# A nanobody against a small helical Fe-S cluster protein: a stepwise study of the interface

A phenylalanine exposed on a helix is the most distinctive feature of this site. Leucine and methionine lie nearby, and acidic side chains line the neighbouring helix, so a binder meets a greasy patch beside a negatively charged one. The target is an Fe-S cluster protein from Candidatus Magasanikbacteria bacterium, and the sequence shown may be only one of its domains. The binder is a nanobody, a single antibody domain that makes contact mainly through three loops, CDR1 to CDR3. No binding measurements enter this account: structures and effects alike are computed.

Target sequence: MDDILYKEYILELHRNPLHKKVVPNAQMEAKEVNTSCGDEISVQIYSNTQGVIEDIGHQGQGCAISQAAVSLLTDFCLGKSVREVVNITDEEMVTMLGIHISYARKNCALLGLKALQHAITNTTI

Starting nanobody: DVQLQESGGGLVQAGGSLRLSCAASGSLLRFLTVGWWRQAPGKEREFVARIIGSSFPDLADSVKGRFTISIDSAENTLALQMNRLKPEDTAVYYCFARRLGEYWGQGTQVTVSS

Co-folded model of the target and the binder:
């Protein structure tokens, strides 16, 4: 670990992630791979007819940062509208982690966000 | 175990302001989420506001623009500033913290008179 300033919950989310599951009847899904570090994350979303996310989950593997980020992201998105979450910025995702993220690790932190965004944009909203 | 204790509730006139505090026995900065939920009589407990990763505030639509949530790390307290209060804000307000488990305070009553 090249940065010893991880908050305890980052490491705990890596060991005990939130929303790491298959989503039954998901309408939106995508998979992203970070070829630099070998991380891969898929995101599945089920929304109701009003566009509100009623279920969301992720699968895959990666470093503590990528897995914690997608756990936090999916937990944040539950109950929000698809329109709202597609507009989450890279900066907002990094802010949710609550730790400093080096430039070299930024792609790991954003992998789940890219999967979520592509899951939404690959499907007509 | 983490102990959470709310304070600052009371009776206030519509349009008024109130500031709730939550003191914690352990550092609030160690939690994934800290926040506030509320429960009116006969209703389910509902989300009010939270801070994710000690730095990202998220507020329910019904309170956006009126409520502000913050952590005072020096005092190790979570605050909810409630402005332009309405009678529908009347509820018991619970401090909430999450890491792997969930921790709840005992609640503080807020009553907004018309």
């Amino acid at each position: 670990m090249d940065d010893i300033l991880y908050k305890e919950y980052i490491l705990e989310l890596h060991r005990n992630p939130l929303h790491k599951k298959v989503v039954p009847n998901a309408q939106m899904e995508a998979k992203e791979v970070n070829t630099s570090c070998g991380d891969e994350i898929s995101v599945q979303i089920y929304s109701n007819t009003q566009g509100v996310i009623e279920d969301i989950g992720h699968q895959g593997q990666g470093c503590a940062i990528s897995q914690a980020a997608v756990s936090l992201l999916t937990d944040f998105c539950l109950g929000k509208s698809v329109r709202e979450v597609v507009n989450i910025t890279d900066e907002e995702m990094v802010t949710m982690l609550g730790i400093h993220i080096s430039y070299a690790r930024k792609n790991c932190a954003l992998l789940g966000l890219k999967a979520l965004q592509h899951a939404i944009t690959n499907t007509t909203i | 175990d983490v102990q959470l204790q709310e304070s600052g509730g009371g009776l206030v006139q519509a349009g008024g302001s109130l500031r709730l505090s939550c003191a914690a026995s352990g550092s609030l900065l160690r939690f994934l989420t800290v926040g506030w939920w509320r429960q009116a009589p006969g209703k389910e407990r509902e989300f009010v506001a939270r801070i994710i990763g000690s730095s990202f505030p998220d507020l329910a639509d019904s309170v956006k623009g009126r409520f502000t949530i913050s952590i005072d790390s020096a005092e190790n307290t979570l605050a909810l500033q409630m402005n332009r209060l309405k009678p529908e804000d009347t509820a018991v307000y619970y401090c909430f913290a999450r890491r792997l488990g969930e921790y709840w305070g005992q609640g503080t009553q807020v009553t907004v008179s018309s």

Numbering is sequential along each chain. The phenylalanine is the target's Phe76, with Leu72 and Met96 close by; the acidic residues include Glu8, Glu12 and Asp75. In the starting model, the binder's CDR2 residues Ile52 and Phe56 covered Phe76 and Met96, while Asp58 paired with the target's Lys80. From CDR1, Leu32 lay against Tyr9 and Leu72, and Arg30 formed a salt bridge with Glu8. In CDR3, Arg98 paired with Asp75, Arg99 with Glu8 and Glu12, and Leu100 rested on Glu12 and Asn16.

Each step below was compared with the current lead, which at first was the starting nanobody.

## Step 1: Ile52Val/Phe56Arg

With Ile52Val and Phe56Arg made together in CDR2, predicted affinity decreased sharply, and the lead was kept. Ile52 had covered the target's Phe76 and Met96, and Phe56 had reached these as well as Glu92 and Thr95. The model found no reliable placement for the variant. A likely reason is that arginine put a charge where an aromatic ring had met a largely nonpolar surface.

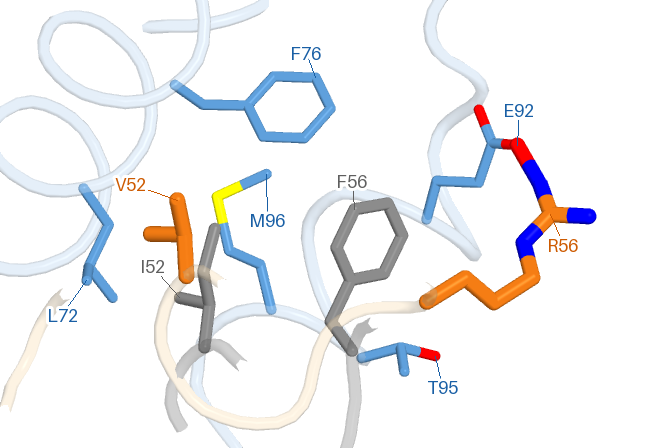
Close-up of Phe56Arg and Ile52Val, with the old side chains in gray, the new ones in orange and the target's Leu72, Phe76, Glu92, Thr95 and Met96 in blue. These views use one predicted model apiece and draw its polar contacts as dashes; the description keeps to bonds found in a majority of the models.

## Step 2: Arg30Ser

Arg30Ser, in CDR1, decreased predicted affinity, so the edit was not carried forward. Arg30 had formed a salt bridge with the target's Glu8; Ser30 only grazed Tyr9. The binder's Arg99 also lost its bridge to Glu8. The drop plausibly reflects the loss of a positive charge facing an acidic surface.

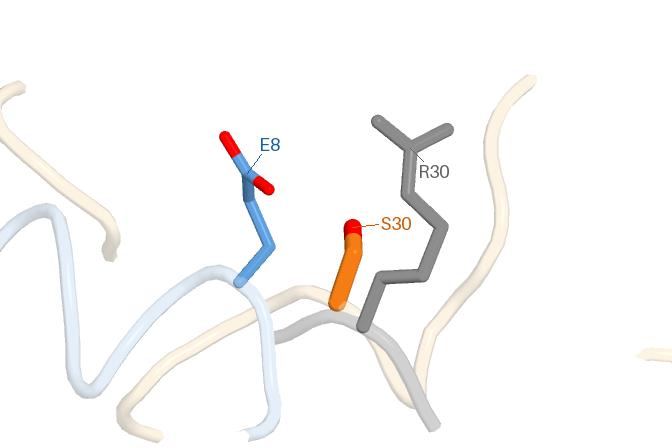
Close-up of Arg30Ser beside the target's Glu8.

## Step 3: Asp58Tyr/Arg99Asp

Asp58Tyr in CDR2 was joined to Arg99Asp in CDR3, and the pair brought a large decrease in predicted affinity. The lead stayed unchanged. Asp58 had packed against the target's Phe76 and bridged to Lys80, while Arg99 had bridged to Glu8 and Glu12. No dependable pose emerged for the variant. Tyrosine cannot replace aspartate's charge, and Asp99 would probably be repelled by the two glutamates; the shares of the two edits remain unknown.

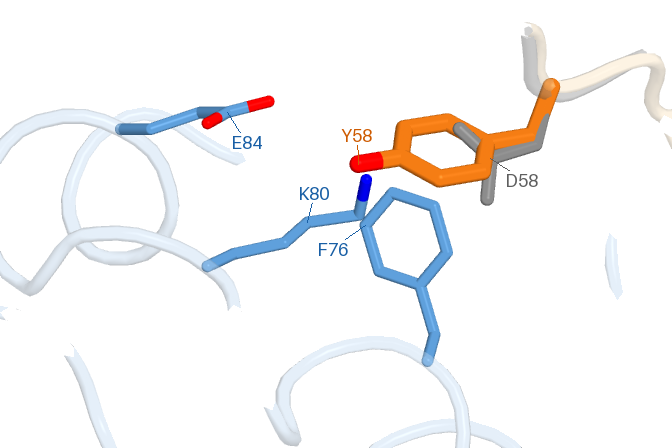
Close-up of Asp58Tyr, the variant laid onto the earlier design's pose, with the target's Phe76, Lys80 and Glu84.

## Step 4: Phe56Ser/Arg99Asp

Phe56Ser and Arg99Asp, tried together, sharply lowered predicted affinity, and neither was kept. Phe56 had been the broad CDR2 contact with the target's Phe76, Glu92, Thr95 and Met96; Arg99 had held Glu8 and Glu12 from CDR3. Again the model could not place the variant with confidence. Small, polar serine offers little to cover a nonpolar patch, and Asp99 again set negative charge against negative charge, so either edit may have contributed.

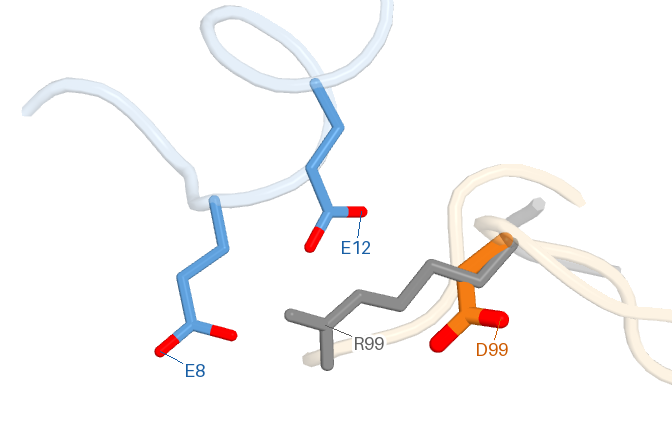
Close-up of Arg99Asp, the variant laid onto the earlier design's pose, with the target's Glu8 and Glu12.

## Step 5: Arg30Lys/Ile52Met

For Arg30Lys in CDR1 with Ile52Met in CDR2, predicted affinity was essentially unchanged, and the current lead was retained. Lys30 lost the bridge to the target's Glu8 and made only slight contact with Tyr9. Met52 kept Phe76 but exchanged Met96 for Leu72. Both edits preserved the general character of the side chain, positive at 30 and nonpolar at 52, which may be why little changed.

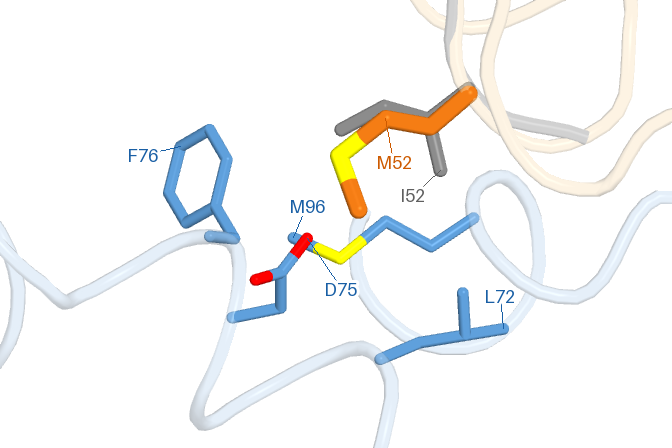
Close-up of Ile52Met with the target's Leu72, Asp75, Phe76 and Met96.

## Step 6: Leu32Ile/Ser55Ala

Leu32Ile in CDR1, combined with Ser55Ala in CDR2, left predicted affinity about where it was, and the lead did not change. Ile32 stayed on the target's Tyr9 and took up Leu13 in place of Leu72. Ala55 lost the side-chain hydrogen bond to the backbone of Thr95, touching Thr95 and Gly98 only lightly. Isoleucine is as nonpolar as leucine, but a small cost at 55 could be hidden by a small gain at 32.

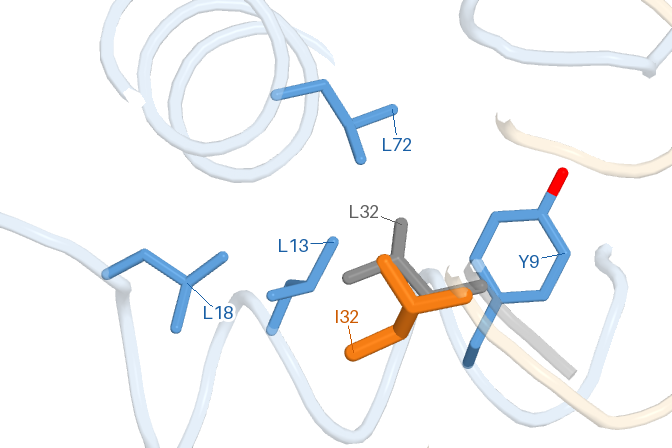
Close-up of Leu32Ile with the target's Tyr9, Leu13, Leu18 and Leu72.

## Step 7: Gly53Ser/Arg99Leu

Gly53Ser in CDR2 and Arg99Leu in CDR3 together increased predicted affinity, and the double variant became the current lead. Gly53 had offered only a backbone hydrogen bond to the target's Lys7. Ser53 packed on Tyr9, and its side chain hydrogen-bonded to the backbone of Met96. Leu99 gave up the bridges to Glu8 and Glu12 and just touched Glu12. The new serine contacts may account for the gain, but the pair does not show which edit was responsible.

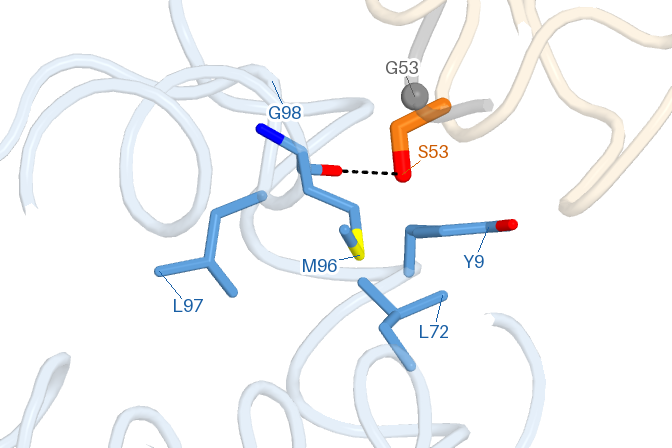
Close-up of Gly53Ser with the target's Tyr9, Leu72, Met96, Leu97 and Gly98.

## Step 8: Arg30Ser with Ser53 and Leu99 in place

Arg30Ser was repeated on the new lead, and predicted affinity again decreased; Arg30 was retained. This time Arg30 had been making only slight contact with the target's Tyr9, and Ser30 made no lasting contact at all. So small a change in contacts explains little by itself. Losing a positive charge near the acidic helix remains a reasonable inference.

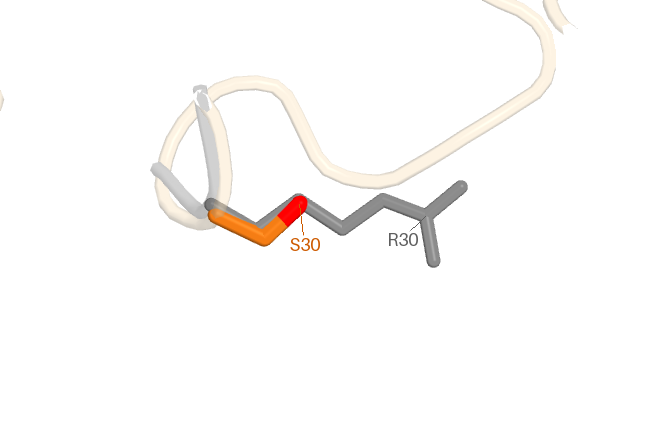
Close-up of Arg30Ser, with no target residue close enough to be drawn.

## Step 9: Leu32Trp/Ser55Asp

Leu32Trp in CDR1 and Ser55Asp in CDR2 caused a large drop in predicted affinity, and the lead stood. Trp32 still packed on the target's Tyr9, and exchanged Leu13 for Leu72 and Asp75. Asp55 lost the hydrogen bond to the backbone of Thr95, keeping faint contact with Thr95 and Met1. Elsewhere, the binder's Lys64 lost its salt bridge with Glu84. Tryptophan's bulk may have disturbed the fit, though the pair leaves the blame undivided.

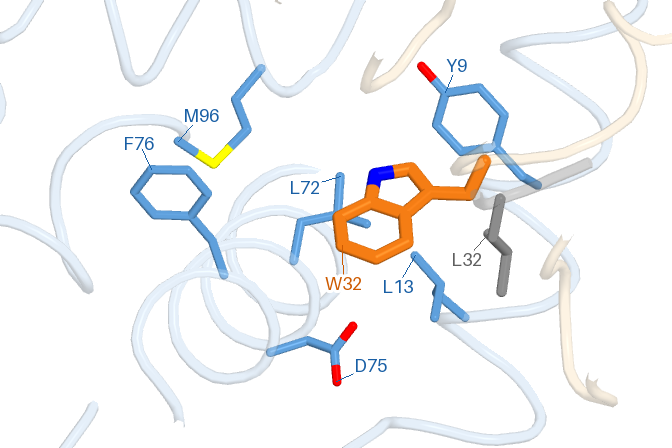
Close-up of Leu32Trp with the target's Tyr9, Leu13, Leu72, Asp75, Phe76 and Met96.

## Step 10: Ser53Glu

Ser53Glu, a single edit in CDR2, sharply decreased predicted affinity, and Ser53 was kept. Serine had packed on the target's Tyr9 and hydrogen-bonded through its side chain to the backbone of Met96. With glutamate, no trustworthy placement was found. Its larger, negatively charged side chain probably did not suit a spot that had held a small, neutral one.

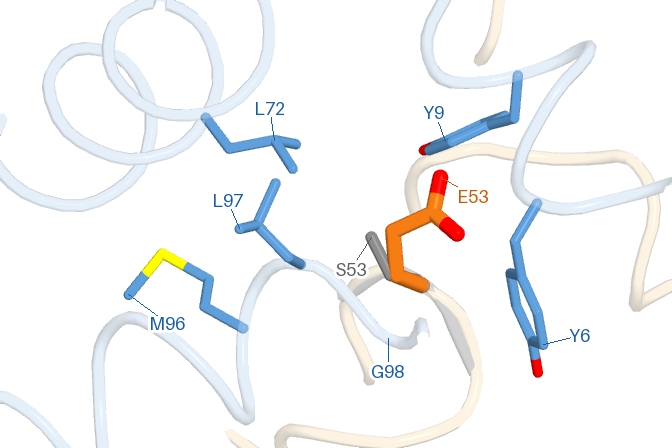
Close-up of Ser53Glu, the variant laid onto the earlier design's pose, with the target's Tyr6, Tyr9, Leu72, Met96, Leu97 and Gly98.

## Step 11: Ser54Ala/Asp58Ser

Ser54Ala and Asp58Ser, both in CDR2, together produced a large decrease in predicted affinity. The lead was unaltered. Ser54 had only brushed the target's Tyr6, and Ala54 made no steady contact. Asp58 had more to lose: Ser58 kept a hydrogen bond to Lys80 but gave up the salt bridge and the packing on Phe76. Loss of the negative charge opposite Lys80 is the likelier cause, although the edits were not separated.

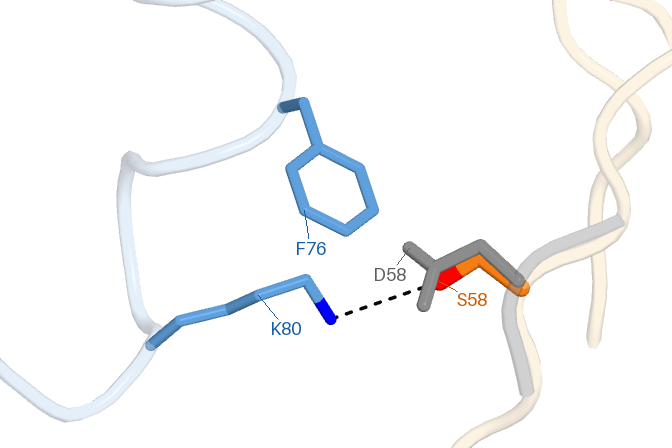
Close-up of Asp58Ser with the target's Phe76 and Lys80.

## Step 12: Asp58Tyr/Arg98Gly

Asp58Tyr in CDR2, now paired with Arg98Gly in CDR3, markedly reduced predicted affinity and was not adopted. The lead had relied on salt bridges from Asp58 to the target's Lys80 and from Arg98 to Asp75. The variant could not be positioned with any certainty. Neither new side chain carries a charge to restore those pairings, which may explain the fall without showing which loss mattered more.

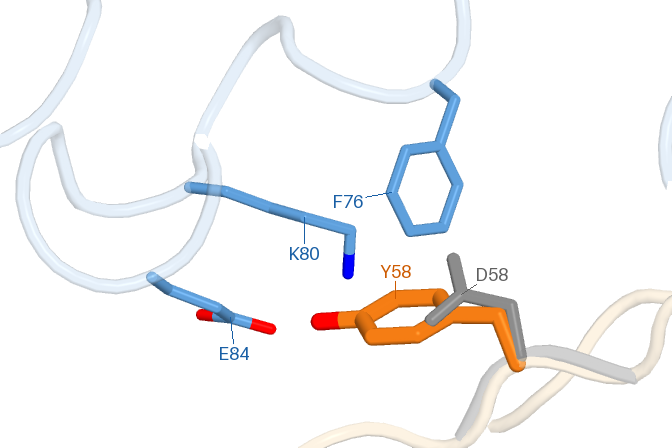
Close-up of Asp58Tyr, the variant laid onto the earlier design's pose, with the target's Phe76, Lys80 and Glu84.

## Step 13: Phe56Leu/Leu99Met

Phe56Leu in CDR2 and Leu99Met in CDR3 were combined, and predicted affinity decreased sharply; the lead held. Leu56 remained on the target's Phe76, Thr95 and Met96 but lost Glu92. Met99 added contacts with Glu8 and Tyr9 to the one with Glu12. Around them, Ile52 lost Met96, and Ser55 packed on Thr95 instead of hydrogen-bonding to its backbone. The smaller, non-aromatic residue at 56 may have weakened the CDR2 contact, but this pair alone could not prove it.

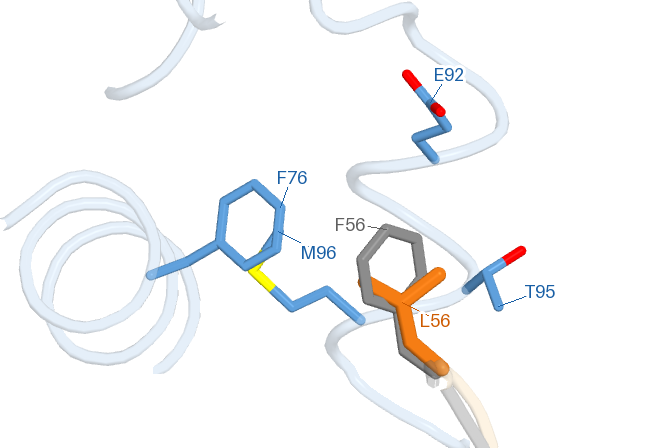
Close-up of Phe56Leu with the target's Phe76, Glu92, Thr95 and Met96.

## Step 14: Phe56Leu alone

Phe56Leu was then made without Leu99Met, and predicted affinity still fell by a large margin, leaving Phe56 in the lead. Leu56 showed the same loss of the target's Glu92; Ile52 again lost Met96, and the binder's Lys64 lost its bridge to Glu84. This edit is therefore enough to cause a large loss. Leucine is nonpolar too, so the missing aromatic ring is the probable reason.

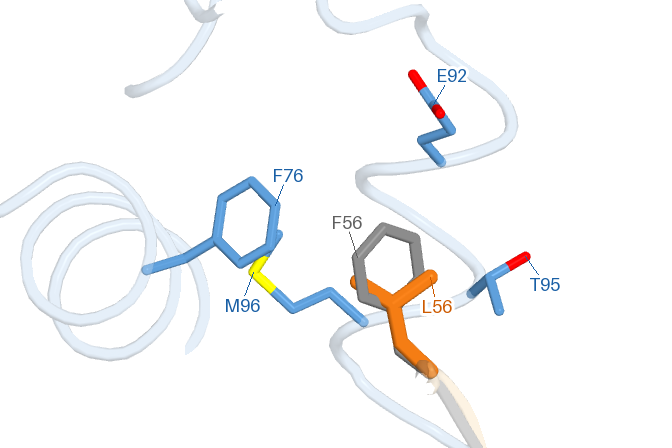
Close-up of Phe56Leu, made as a single edit, with the target's Phe76, Glu92, Thr95 and Met96.

## Step 15: Ser55Thr/Phe56Met

Ser55Thr and Phe56Met, neighbours in CDR2, together greatly decreased predicted affinity, and the lead was kept. Thr55 preserved the hydrogen bond to the backbone of the target's Thr95 and added packing on Gly98. Met56 held Phe76 and Met96 but lost Glu92 and Thr95. The binder's Arg50 also lost a hydrogen bond to the backbone of Phe76, and Ile52 its contact with Met96. As with leucine, methionine lacks an aromatic ring, though Thr55 may have played a part.

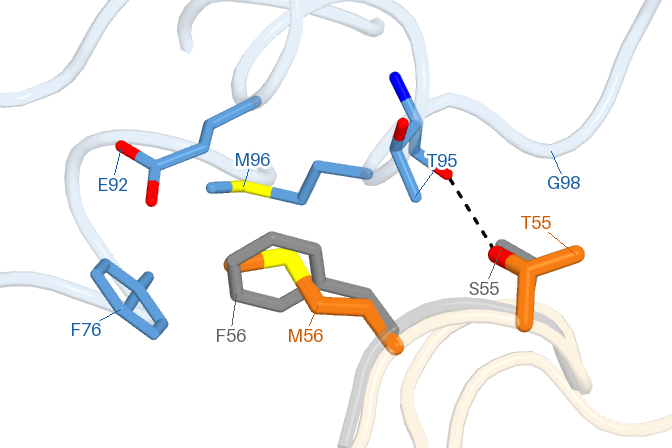
Close-up of Phe56Met and Ser55Thr with the target's Phe76, Glu92, Thr95, Met96 and Gly98.

## Step 16: Leu100Lys

Leu100Lys, a single CDR3 edit, increased predicted affinity and was carried forward into a new lead. Leu100 had packed on the target's Glu12 and Asn16; Lys100 kept only Glu12. The gain therefore did not come from more contacts. A positive charge beside an acidic residue is a plausible source.

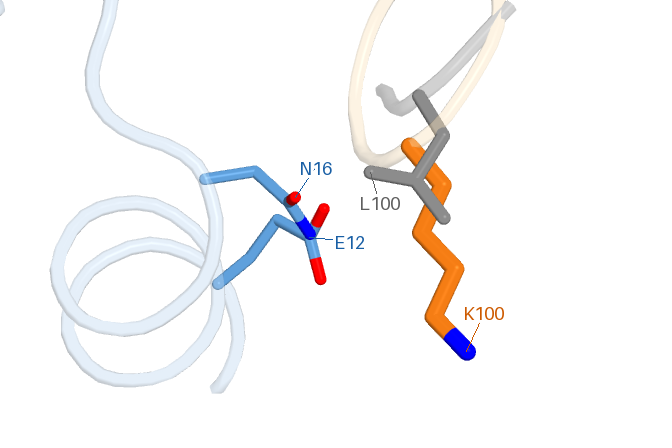
Close-up of Leu100Lys with the target's Glu12 and Asn16.

## Step 17: Leu32Ile/Gly101Arg

Leu32Ile in CDR1 and Gly101Arg in CDR3 raised predicted affinity together, and both entered the current lead. Ile32 kept the target's Tyr9 and Leu13 but lost Leu72. Neither Gly101 nor Arg101 made a steady contact with the target. The contacts thus do not explain the improvement, and its source within the pair is open.

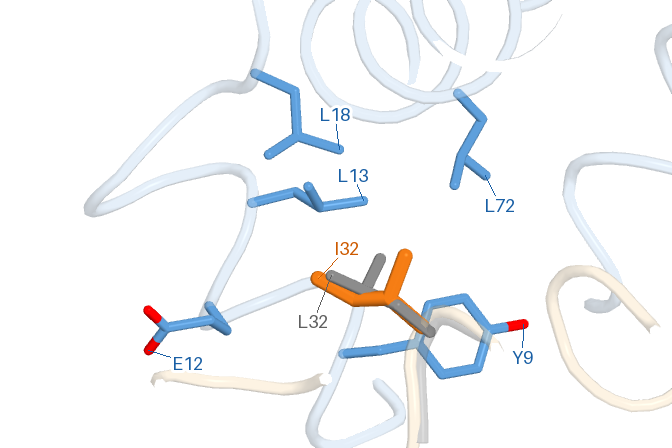
Close-up of Leu32Ile with the target's Tyr9, Glu12, Leu13, Leu18 and Leu72.

## Step 18: Phe31Trp

Phe31Trp, in CDR1, lowered predicted affinity by a large margin, so Phe31 stayed. Both the old and the new side chain only skimmed the target's Tyr9. The contacts offer no explanation; tryptophan's greater size may have disturbed the loop, but nothing here confirms that.

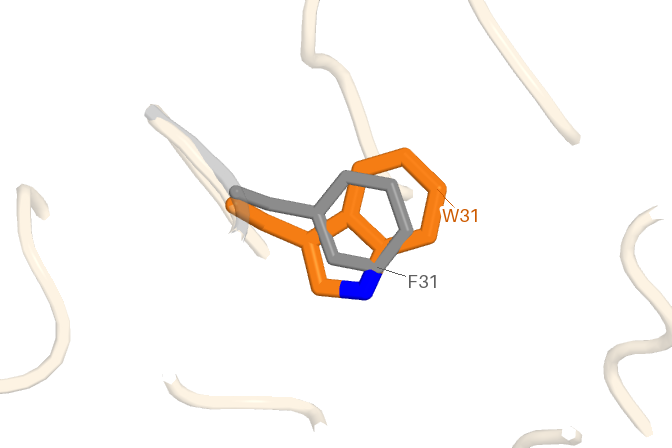
Close-up of Phe31Trp, with no target residue close enough to be drawn.

## The final design

The best design was the lead from Leu32Ile/Gly101Arg. It differs from the starting nanobody by Leu32Ile, Gly53Ser, Arg99Leu, Leu100Lys and Gly101Arg, and its predicted affinity is far higher.

Final nanobody: DVQLQESGGGLVQAGGSLRLSCAASGSLLRFITVGWWRQAPGKEREFVARIISSSFPDLADSVKGRFTISIDSAENTLALQMNRLKPEDTAVYYCFARLKREYWGQGTQVTVSS

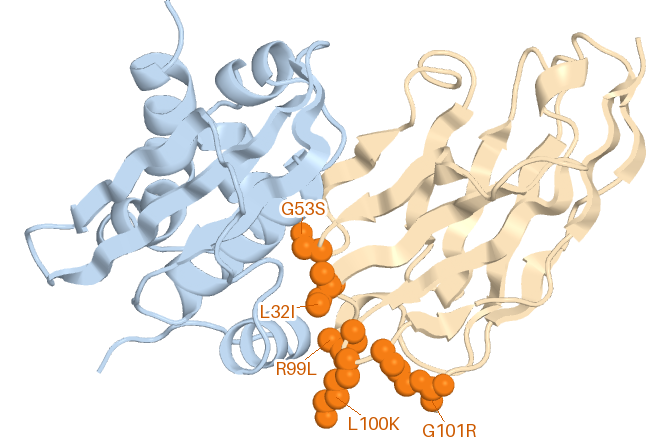
The whole final complex, with the target in pale blue, the binder in pale orange and the side chains that differ from the start as orange spheres.

In its confidently modelled interface, Arg30 again bridges to the target's Glu8, and Leu99 packs on Glu8, Tyr9 and Glu12. Lys100 rests on Glu12, though the like-charged Arg15 is also near.

## What this target wants from a binder

The predictions favor an aromatic side chain at the centre of CDR2. Phe56 covers the target's Phe76, Thr95 and Met96, and leucine alone was a costly substitute; methionine, serine and arginine also failed, each alongside another edit. Next to it, a nonpolar residue suits position 52, where methionine was tolerated in a pair. Position 53 favors small, polar serine over glutamate, although serine's own benefit over glycine was never isolated. Ser55 can hydrogen-bond to the backbone of Thr95, but alanine in a neutral pair suggests that this bond is not indispensable.

Charge should complement the target. Asp58 faces Lys80, and every replacement tried there accompanied a large loss, always with a second edit. Arg98 faces Asp75, with similar uncertainty about its individual worth. Near Glu8 and Glu12, a positive residue is favored at 30, where serine lost twice, and lysine is favored at 100. Position 99 need not be positive, since leucine was accepted, but aspartate is best avoided there.

In CDR1, position 32 suits a branched aliphatic residue against Tyr9 and Leu13. Tryptophan is a poor prospect at 31 and a doubtful one at 32, where it was tried only in a pair. Arg101 belongs to the best design, but its contribution remains unresolved.